# Substitutions in a nanobody against a Trifolium SKP1-like protein

The target is an SKP1-like protein from Trifolium.

Target sequence: MSERFADITKTISVDDVDTISVHKMNSKMLEMVLEYCKNVKHNSGLMTDVELKDWIAQFLDVDPKTLLDLLTSACYMKVDSLMKLTWSKIDGMIKGKTPEEISEIFGAADN

Starting nanobody, numbered sequentially along the chain: QVQLVESGGGLVQAGGSLRLACIASGRTSDILIMAWFRQAPGKEREFVAAINWFGDSTYYGESVKGRFTISRDNAKNTVYLQMNRLKPEDTAVYFCAAAARFSAYFYSSGGYAFWGQGTQVTVSS

Modelled complex:
Amino acid sequence: MSERFADITKTISVDDVDTISVHKMNSKMLEMVLEYCKNVKHNSGLMTDVELKDWIAQFLDVDPKTLLDLLTSACYMKVDSLMKLTWSKIDGMIKGKTPEEISEIFGAADN
Amino acid sequence: QVQLVESGGGLVQAGGSLRLACIASGRTSDILIMAWFRQAPGKEREFVAAINWFGDSTYYGESVKGRFTISRDNAKNTVYLQMNRLKPEDTAVYFCAAAARFSAYFYSSGGYAFWGQGTQVTVSS
Repeated sequence: MSERFADITKTISVDDVDTISVHKMNSKMLEMVLEYCKNVKHNSGLMTDVELKDWIAQFLDVDPKTLLDLLTSACYMKVDSLMKLTWSKIDGMIKGKTPEEISEIFGAADN
Repeated sequence: QVQLVESGGGLVQAGGSLRLACIASGRTSDILIMAWFRQAPGKEREFVAAINWFGDSTYYGESVKGRFTISRDNAKNTVYLQMNRLKPEDTAVYFCAAAARFSAYFYSSGGYAFWGQGTQVTVSS
């Protein structure tokens, strides 16, 4: 964990995100972003396109609050493909909804 | 660590158009979403429009939908608000806002951490 975290931090924070921003991430979100990178960015040839698509769909099958936190974490780590996938799912959940309906989906306590 | 500066406000006759710009500086790589809000005298800040980092998701308040268009130019760190068919009720101070988080309350001022100083738009009848 800490060795992989340091490696990922070095790769990403040198280019896009400073060390302080990465250290502010909770461990759950860091683990999710790293798991995504492991299975998508470093998984050349281990899955077919269909298998990868199914894996991503299952990976993003999480509660709405977790989707919002994951989007923020992907932005901090500059994982653009994850940002785009996560935003697309969130956008599909809120498209055509009123502010009241959106609050119900994501919970009123999130402000 | 993010500064936002609005420009493009002014006086315009009803039916006219204005284009607002919001230039972001500082740690702009952390910004996920930018928005425009407006505040008329004696009223609460009202959500006008928002745009994500990629520019491919836009959101509009009901009172401006179909008349206003939000867009962005990441090379210039600038977000624009094209305001067409302006009405006297569009008269307000327009504020640029930004957040490093996408909140379910992106249509509320509480969803944004960074704010500009505002630019006055006055629509005469």

Nothing here is measured: all structures and effects on binding are model predictions.

## Trial 1: Ser57 to Tyr and Arg101 to Pro

Together these substitutions are predicted to be helpful, and the variant becomes the baseline, the best design so far. In CDR2, Ser57 only grazes the target's Trp87 and Asp91, whereas tyrosine lies against both and against Ser88. In CDR3, Pro101 trades a salt bridge to the target's Asp69 for packing on Thr72. The broader tyrosine surface may outweigh that lost bridge.

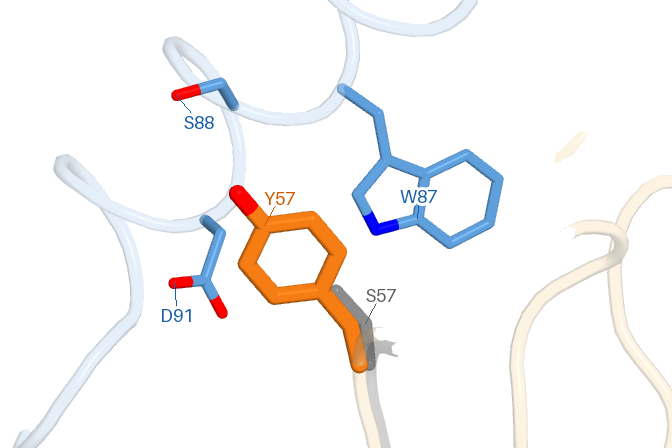
Ser57 to Tyr beside target Trp87, Ser88 and Asp91, with the old side chain gray, the new one orange and the target's residues blue. These views use one predicted model apiece and draw its polar contacts as dashes; a bond that most other predictions lack is treated as absent in the text.

## Trial 2: Asp30 to Glu and Tyr57 to Leu

The pair is predicted to be harmful and is dropped. In CDR1, Asp30 forms a salt bridge with the target's Lys78. The longer glutamate instead hydrogen-bonds to Ser21 and touches Tyr76, but approaches the like charge of Asp18. Leu57 keeps the target's Trp87 and Asp91 while losing Ser88. Repulsion or reduced packing could explain the decline.

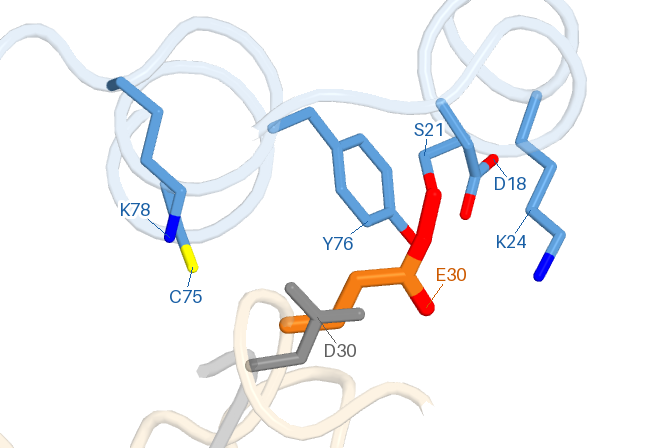
Asp30 to Glu among target Asp18, Ser21, Tyr76 and Lys78.

## Trial 3: Ile33 to Leu, Phe102 to Leu and Tyr107 to Phe

This combination is predicted to be helpful and is carried forward. Position 33, in CDR1, stays against the target's Trp87. In CDR3, Leu102 retains the target's Leu68 and Trp87 but releases Leu71, while Phe107 rests on Ile102 without the tyrosine's hydrogen bonds to Pro99 and Ser103.

Binder Trp53 now reaches the target's Met83, and binder Phe106 reaches Leu68 and Ile90. Better hydrophobic packing overall is a plausible cause, though no single substitution can take the credit.

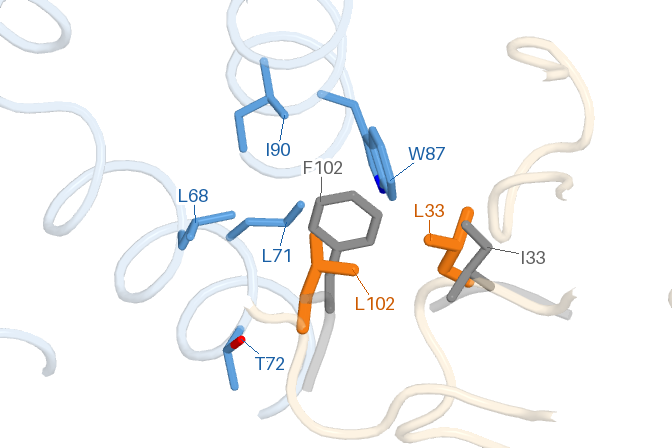
Phe102 to Leu and Ile33 to Leu, with target Leu68, Leu71 and Trp87.

## Trial 4: Tyr57 to Ser and Pro101 to Arg

Restoring these starting residues is predicted to be very harmful, so the baseline stands. The variant cannot be placed reliably on the target. Pro101 only brushes the target's Thr72 and Tyr76, which makes removal of Tyr57 from Trp87, Ser88 and Asp91 the likelier cause, although proline may also stiffen CDR3.

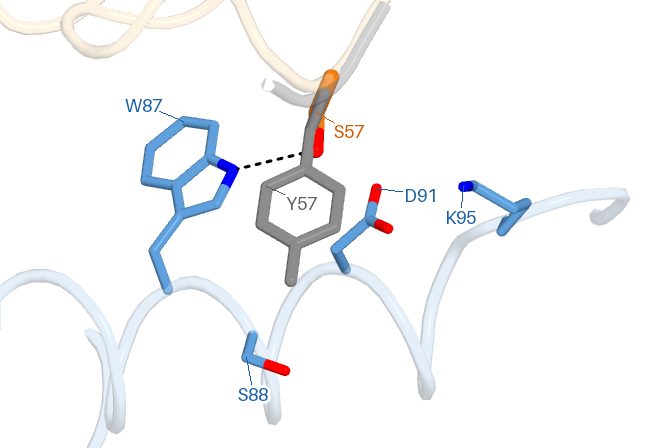
Tyr57 to Ser near target Trp87, Ser88 and Asp91.

## Trial 5: Leu33 to Ala and Phe54 to Tyr

These substitutions are predicted to be severely harmful and are discarded. No dependable binding arrangement emerges. Alanine removes most of the side chain that meets the target's Trp87, and tyrosine adds a hydroxyl to a CDR2 ring already lying against the target's Asp80, Met83 and Lys84. A cavity or crowding could be responsible.

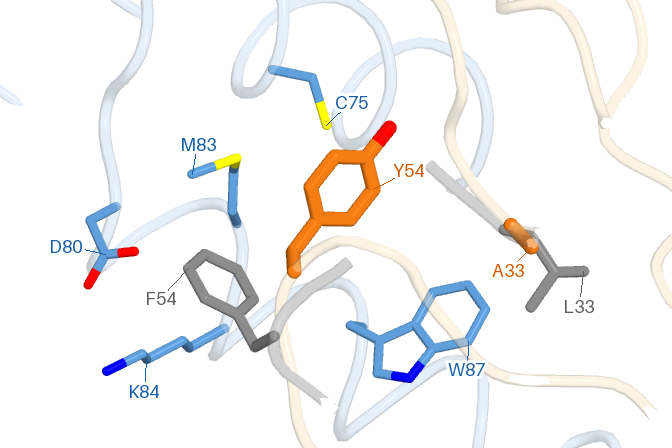
Phe54 to Tyr and Leu33 to Ala, with target Asp80, Met83, Lys84 and Trp87.

## Trial 6: Asp30 to Met, Pro101 to Ile and Tyr105 to Gln

The set is predicted to be harmless but offers no clear gain, and the baseline is kept. Met30 skims the target's Cys75 and Tyr76, where aspartate packed on Tyr76. Ile101, like proline, scarcely meets the target. In CDR3, Gln105 loses the tyrosine's contact with the target's Ala108 and finds no lasting replacement. These positions appear peripheral.

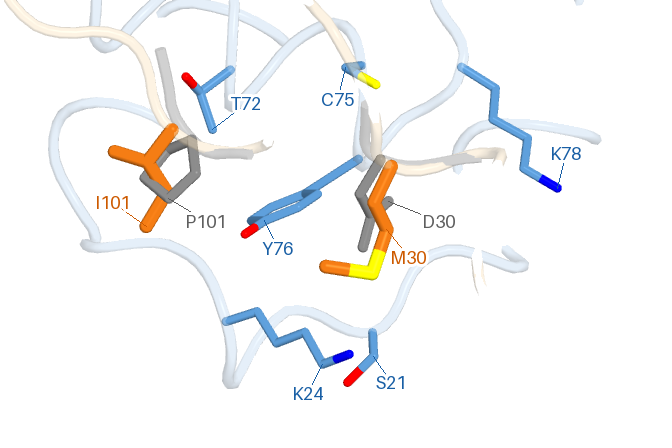
Asp30 to Met and Pro101 to Ile near target Thr72, Cys75 and Tyr76.

## Trial 7: Tyr59 to Leu and Ser103 to Gly

This variant is rejected, as the pair is predicted to be strongly harmful. Its placement on the target becomes uncertain. In CDR2, Tyr59 hydrogen-bonds to the target's Asp91 and lies along Ile94 and Lys95; leucine is shorter and cannot make that bond. Binder Ser103 has little contact to lose, though glycine could loosen CDR3.

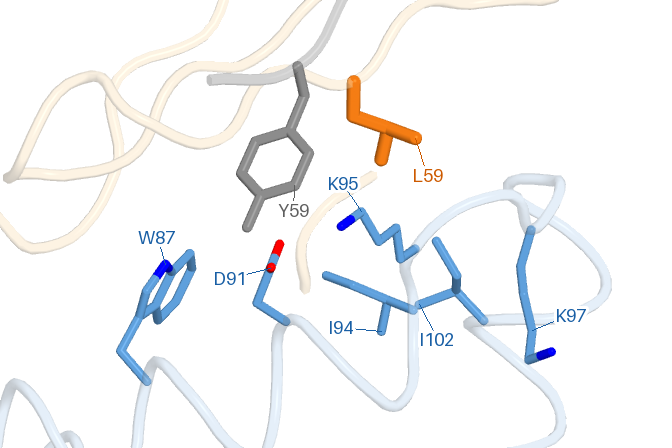
Tyr59 to Leu beside target Asp91, Ile94 and Lys95.

## Trial 8: Leu33 to Phe

On its own, this substitution is predicted to be very harmful and is not kept. Phenylalanine still meets the target's Trp87, but the nanobody shifts. Binder Leu32 leaves the target's Leu71, and binder Phe106 leaves the target's Ile102 and Phe106. The ring is probably too bulky for a space that accommodates leucine or isoleucine.

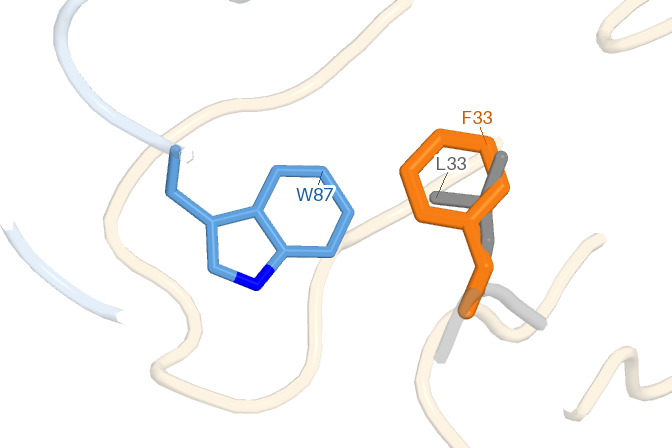
Leu33 to Phe next to target Trp87.

## Trial 9: Phe54 to His

Histidine here is predicted to be helpful and enters the baseline. Phenylalanine spans the target's Asp80, Met83 and Lys84, whereas histidine touches only Lys84. The neighbouring binder Trp53, however, gains the target's Leu71, Lys84 and Trp87. A smaller, more polar ring may suit this charged edge while letting the tryptophan settle against the target.

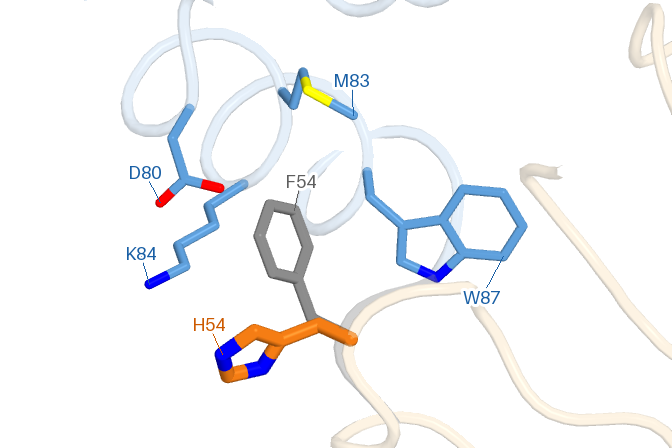
Phe54 to His, with target Asp80, Met83, Lys84 and Trp87.

## Trial 10: Ser29 to Asn and Leu102 to Phe

The two are predicted to be highly harmful together, and neither is retained. In CDR1, Asn29 stays as marginal as serine beside the target's Cys75 and Lys78. Phe102 adds the target's Leu71 and Ile90 to its partners, but binder Trp53 loses Leu71, binder Tyr59 loses packing on Trp87, and binder Phe106 loses Leu68. The larger ring may gain its contacts at its neighbours' expense.

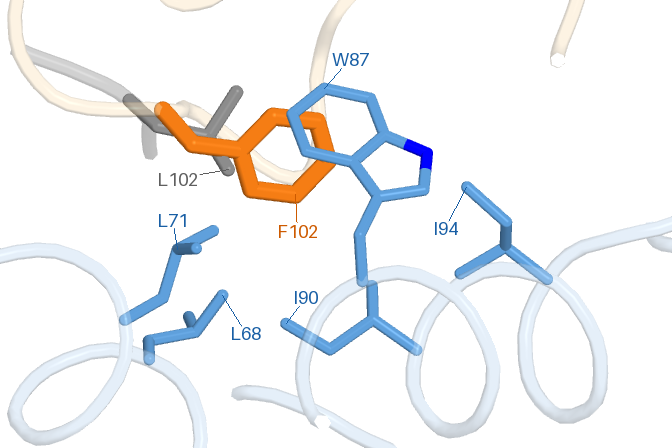
Leu102 to Phe among target Leu68, Leu71, Trp87 and Ile90.

## Trial 11: Tyr57 to Ser

Tested alone, this reversion is predicted to be very harmful, so Tyr57 stays. Serine hydrogen-bonds to the target's Asp91 but gives up the ring's packing on Trp87, Ser88 and Asp91. Binder Tyr59 also loses its hydrogen bond to the target's Trp87. Tyr57 therefore seems both to cover the target helix and to support adjacent contacts.

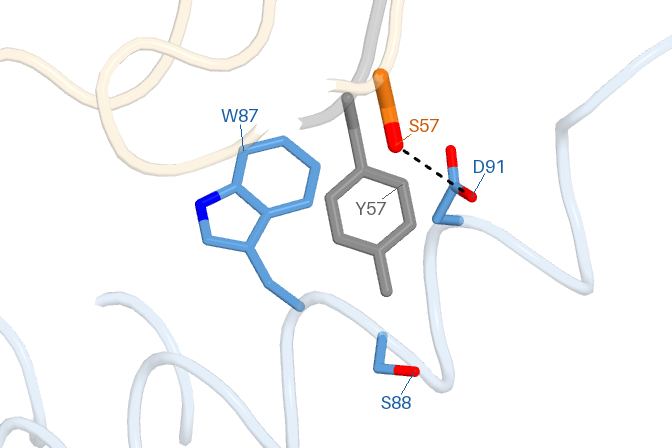
Tyr57 to Ser against target Trp87, Ser88 and Asp91.

## Trial 12: Leu33 to Ile, His54 to Phe and Tyr57 to Ser

Reverting all three is predicted to be strongly harmful, leaving the baseline unchanged. Ile33 keeps the target's Trp87, Phe54 regains Asp80 and Met83, and Ser57 retains only Trp87. Binder Trp53 withdraws from the target's Leu71 and Lys84. Trials 9 and 11 already favor histidine and tyrosine individually, so little can be inferred about isoleucine.

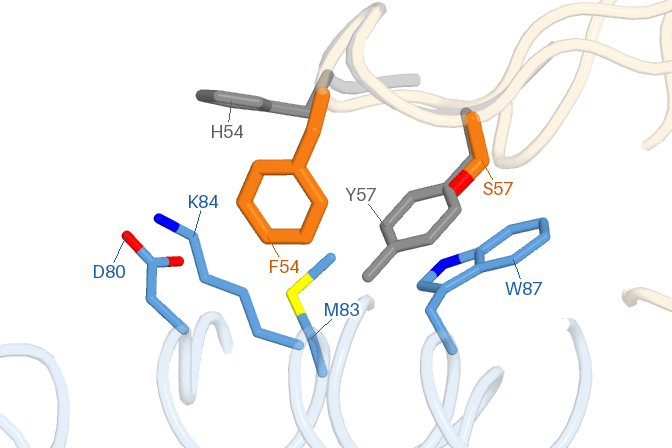
His54 to Phe and Tyr57 to Ser near target Asp80, Met83, Lys84 and Trp87, with the old binder laid onto the new pose.

## Trial 13: His54 to Phe and Leu102 to Phe

Introducing both phenylalanines is predicted to be very harmful, and the variant is set aside. Phe54 again spreads over the target's Asp80 and Met83, and Phe102 adds Leu71. Meanwhile binder Trp53 loses the target's Leu71, Lys84 and Trp87, the very contacts it gained with His54. Smaller side chains at these positions seem to leave room for the tryptophan.

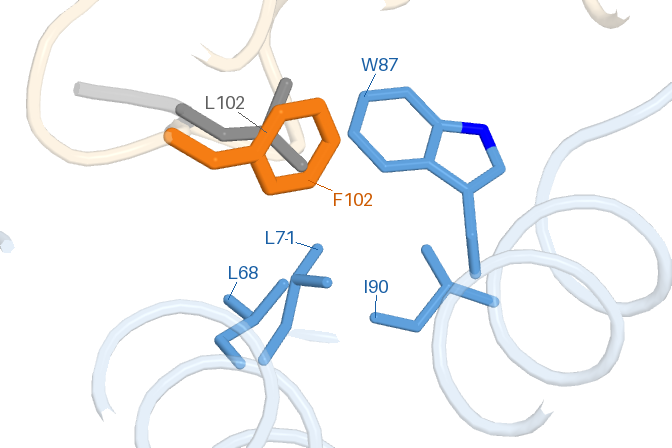
Leu102 to Phe beside target Leu68, Leu71, Trp87 and Ile90.

## Trial 14: Asn52 to Glu, Tyr59 to Phe and Ser108 to Met

This set is predicted to be severely harmful and is abandoned. The model finds no convincing complex. In CDR2, Glu52 puts a charge where asparagine rests on the target's Trp87, and Phe59 lacks the hydroxyl for hydrogen bonding to Trp87 and Asp91. In CDR3, Met108 enlarges a residue that only skims the target's Pro99. Their effects cannot be separated.

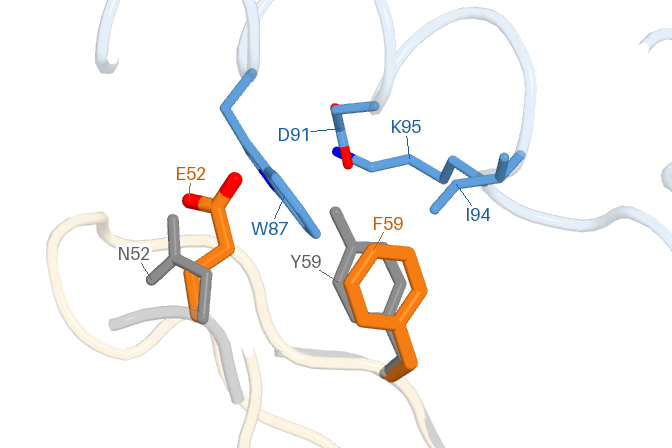
Tyr59 to Phe and Asn52 to Glu near target Trp87, Asp91 and Ile94, with the variant laid onto the earlier design's pose.

## Trial 15: Phe106 to Tyr and Ser108 to Glu

The baseline again stands, since this pair is predicted to be highly harmful. Binder Phe106 nestles among the target's Leu68, Trp87, Ile90, Ile94, Ile102 and Phe106. Tyrosine keeps only Ile94 and Ile102, and the nanobody moves, while Glu108 finds no stable partner. Burying a hydroxyl in so hydrophobic a pocket is probably costly.

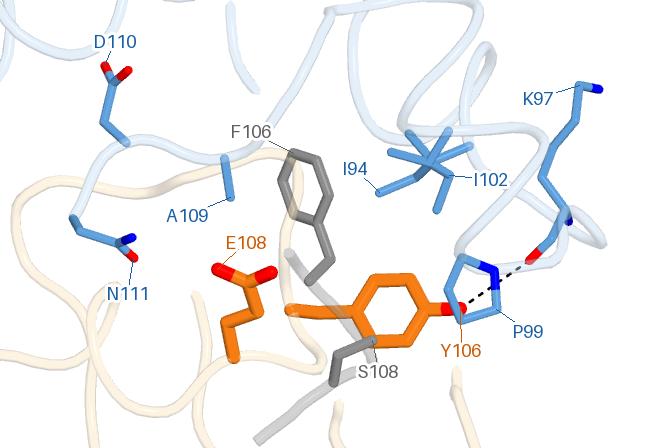
Phe106 to Tyr and Ser108 to Glu, with target Ile94, Pro99 and Ile102.

## Trial 16: Tyr59 to Arg

Arginine is predicted to be very harmful here and is not adopted. No reliable binding geometry remains. Although it could in principle pair with the target's Asp91, arginine is flexible and lacks the ring that lies on Trp87 and Ile94. With trials 7 and 14, this suggests that the site needs both ring and hydroxyl.

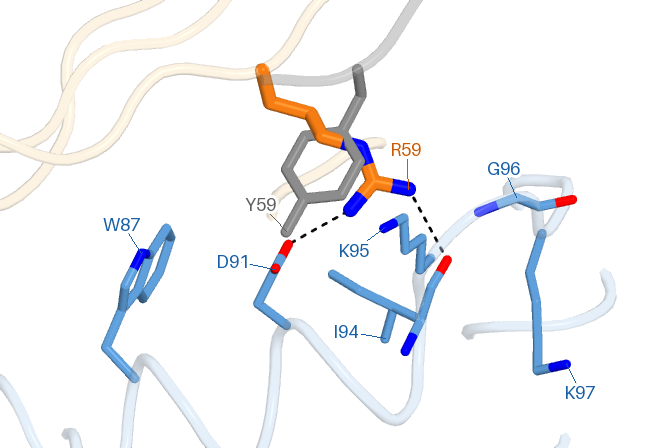
Tyr59 to Arg near target Trp87, Asp91, Ile94 and Lys95.

## Trial 17: Phe107 to Ile

This single substitution is predicted to be strongly harmful, and phenylalanine is retained. The variant has no well-defined position on the target. Phe107 covers the target's Ile94 and Ile102, and the shorter, branched isoleucine may fail to span them. Tyrosine also supported a complex, so aromatic shape appears to matter beyond hydrophobicity.

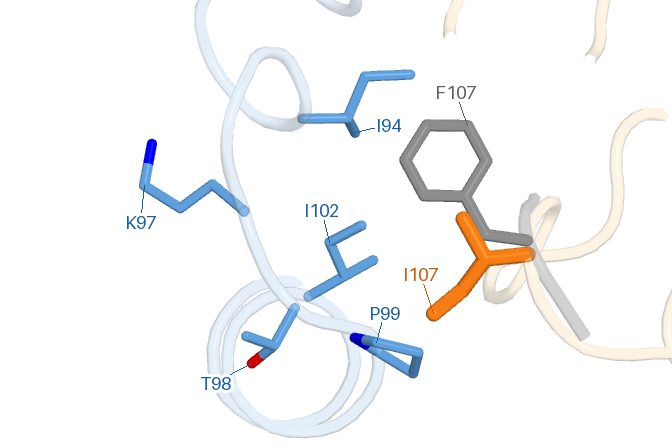
Phe107 to Ile near target Ile94, Pro99 and Ile102, with the variant laid onto the earlier design's pose.

## Trial 18: His54 to Glu and Leu102 to Arg

These charged substitutions are predicted to be very harmful and are rejected. The model cannot settle on a complex. Glutamate might complement the target's Lys84, which His54 touches, but it would also lie near Asp80. Arginine brings a charge to where Leu102 meets the target's Leu68 and Trp87, plausibly the greater penalty.

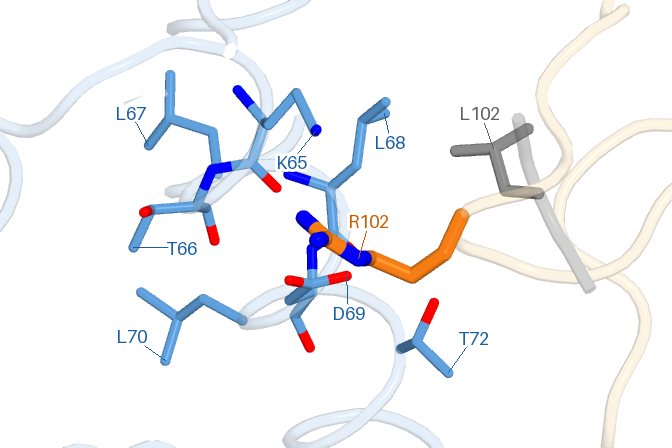
Leu102 to Arg near target Leu68, Asp69 and Thr72, with the variant laid onto the earlier design's pose.

## The final design

The best design overall comes from trial 9 and is predicted to bind far better than the start, with a confidently modelled interface. It carries Leu33, His54, Tyr57, Pro101, Leu102 and Phe107.

Final sequence: QVQLVESGGGLVQAGGSLRLACIASGRTSDILLMAWFRQAPGKEREFVAAINWHGDYTYYGESVKGRFTISRDNAKNTVYLQMNRLKPEDTAVYFCAAAAPLSAYFFSSGGYAFWGQGTQVTVSS

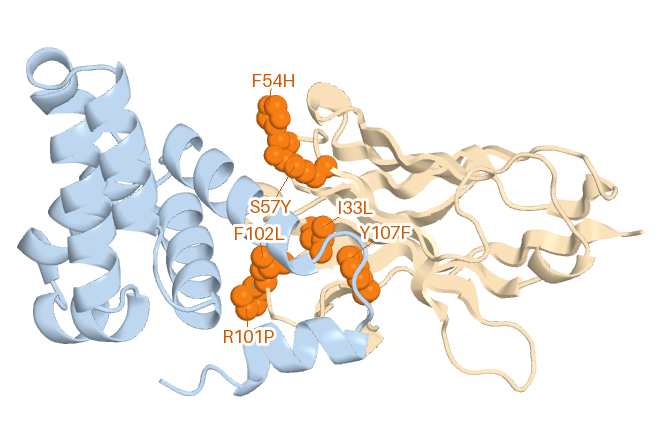
The whole final complex, with the target pale blue, the binder pale orange and the side chains that differ from the start as orange spheres.

## What the target wants from a binder

The predictions favor close packing around the target's Trp87 and the hydrophobic surface beside it. In CDR2, they favor tyrosine at binder position 57 to cover the target helix, and tyrosine at 59 to hydrogen-bond to the target's Trp87 and Asp91. Histidine is preferred at 54, apparently because it lets binder Trp53 pack fully.

In CDR3, the favored binder residues are phenylalanine at 106, inside the hydrophobic pocket, and an aromatic ring at 107, over the target's Ile94 and Ile102. Medium-sized aliphatic side chains suit binder positions 33 and 102, while 30, 101 and 105 appear more tolerant.

The predictions argue against shrinking Tyr57, replacing Tyr59 or Phe107 with nonaromatic residues, and placing a ring at 33. Less certainly, because other substitutions accompanied them, they disfavor a ring or charge at 102 and a hydroxyl at 106. A side chain that gains contacts of its own can still lower predicted binding if it displaces its neighbours.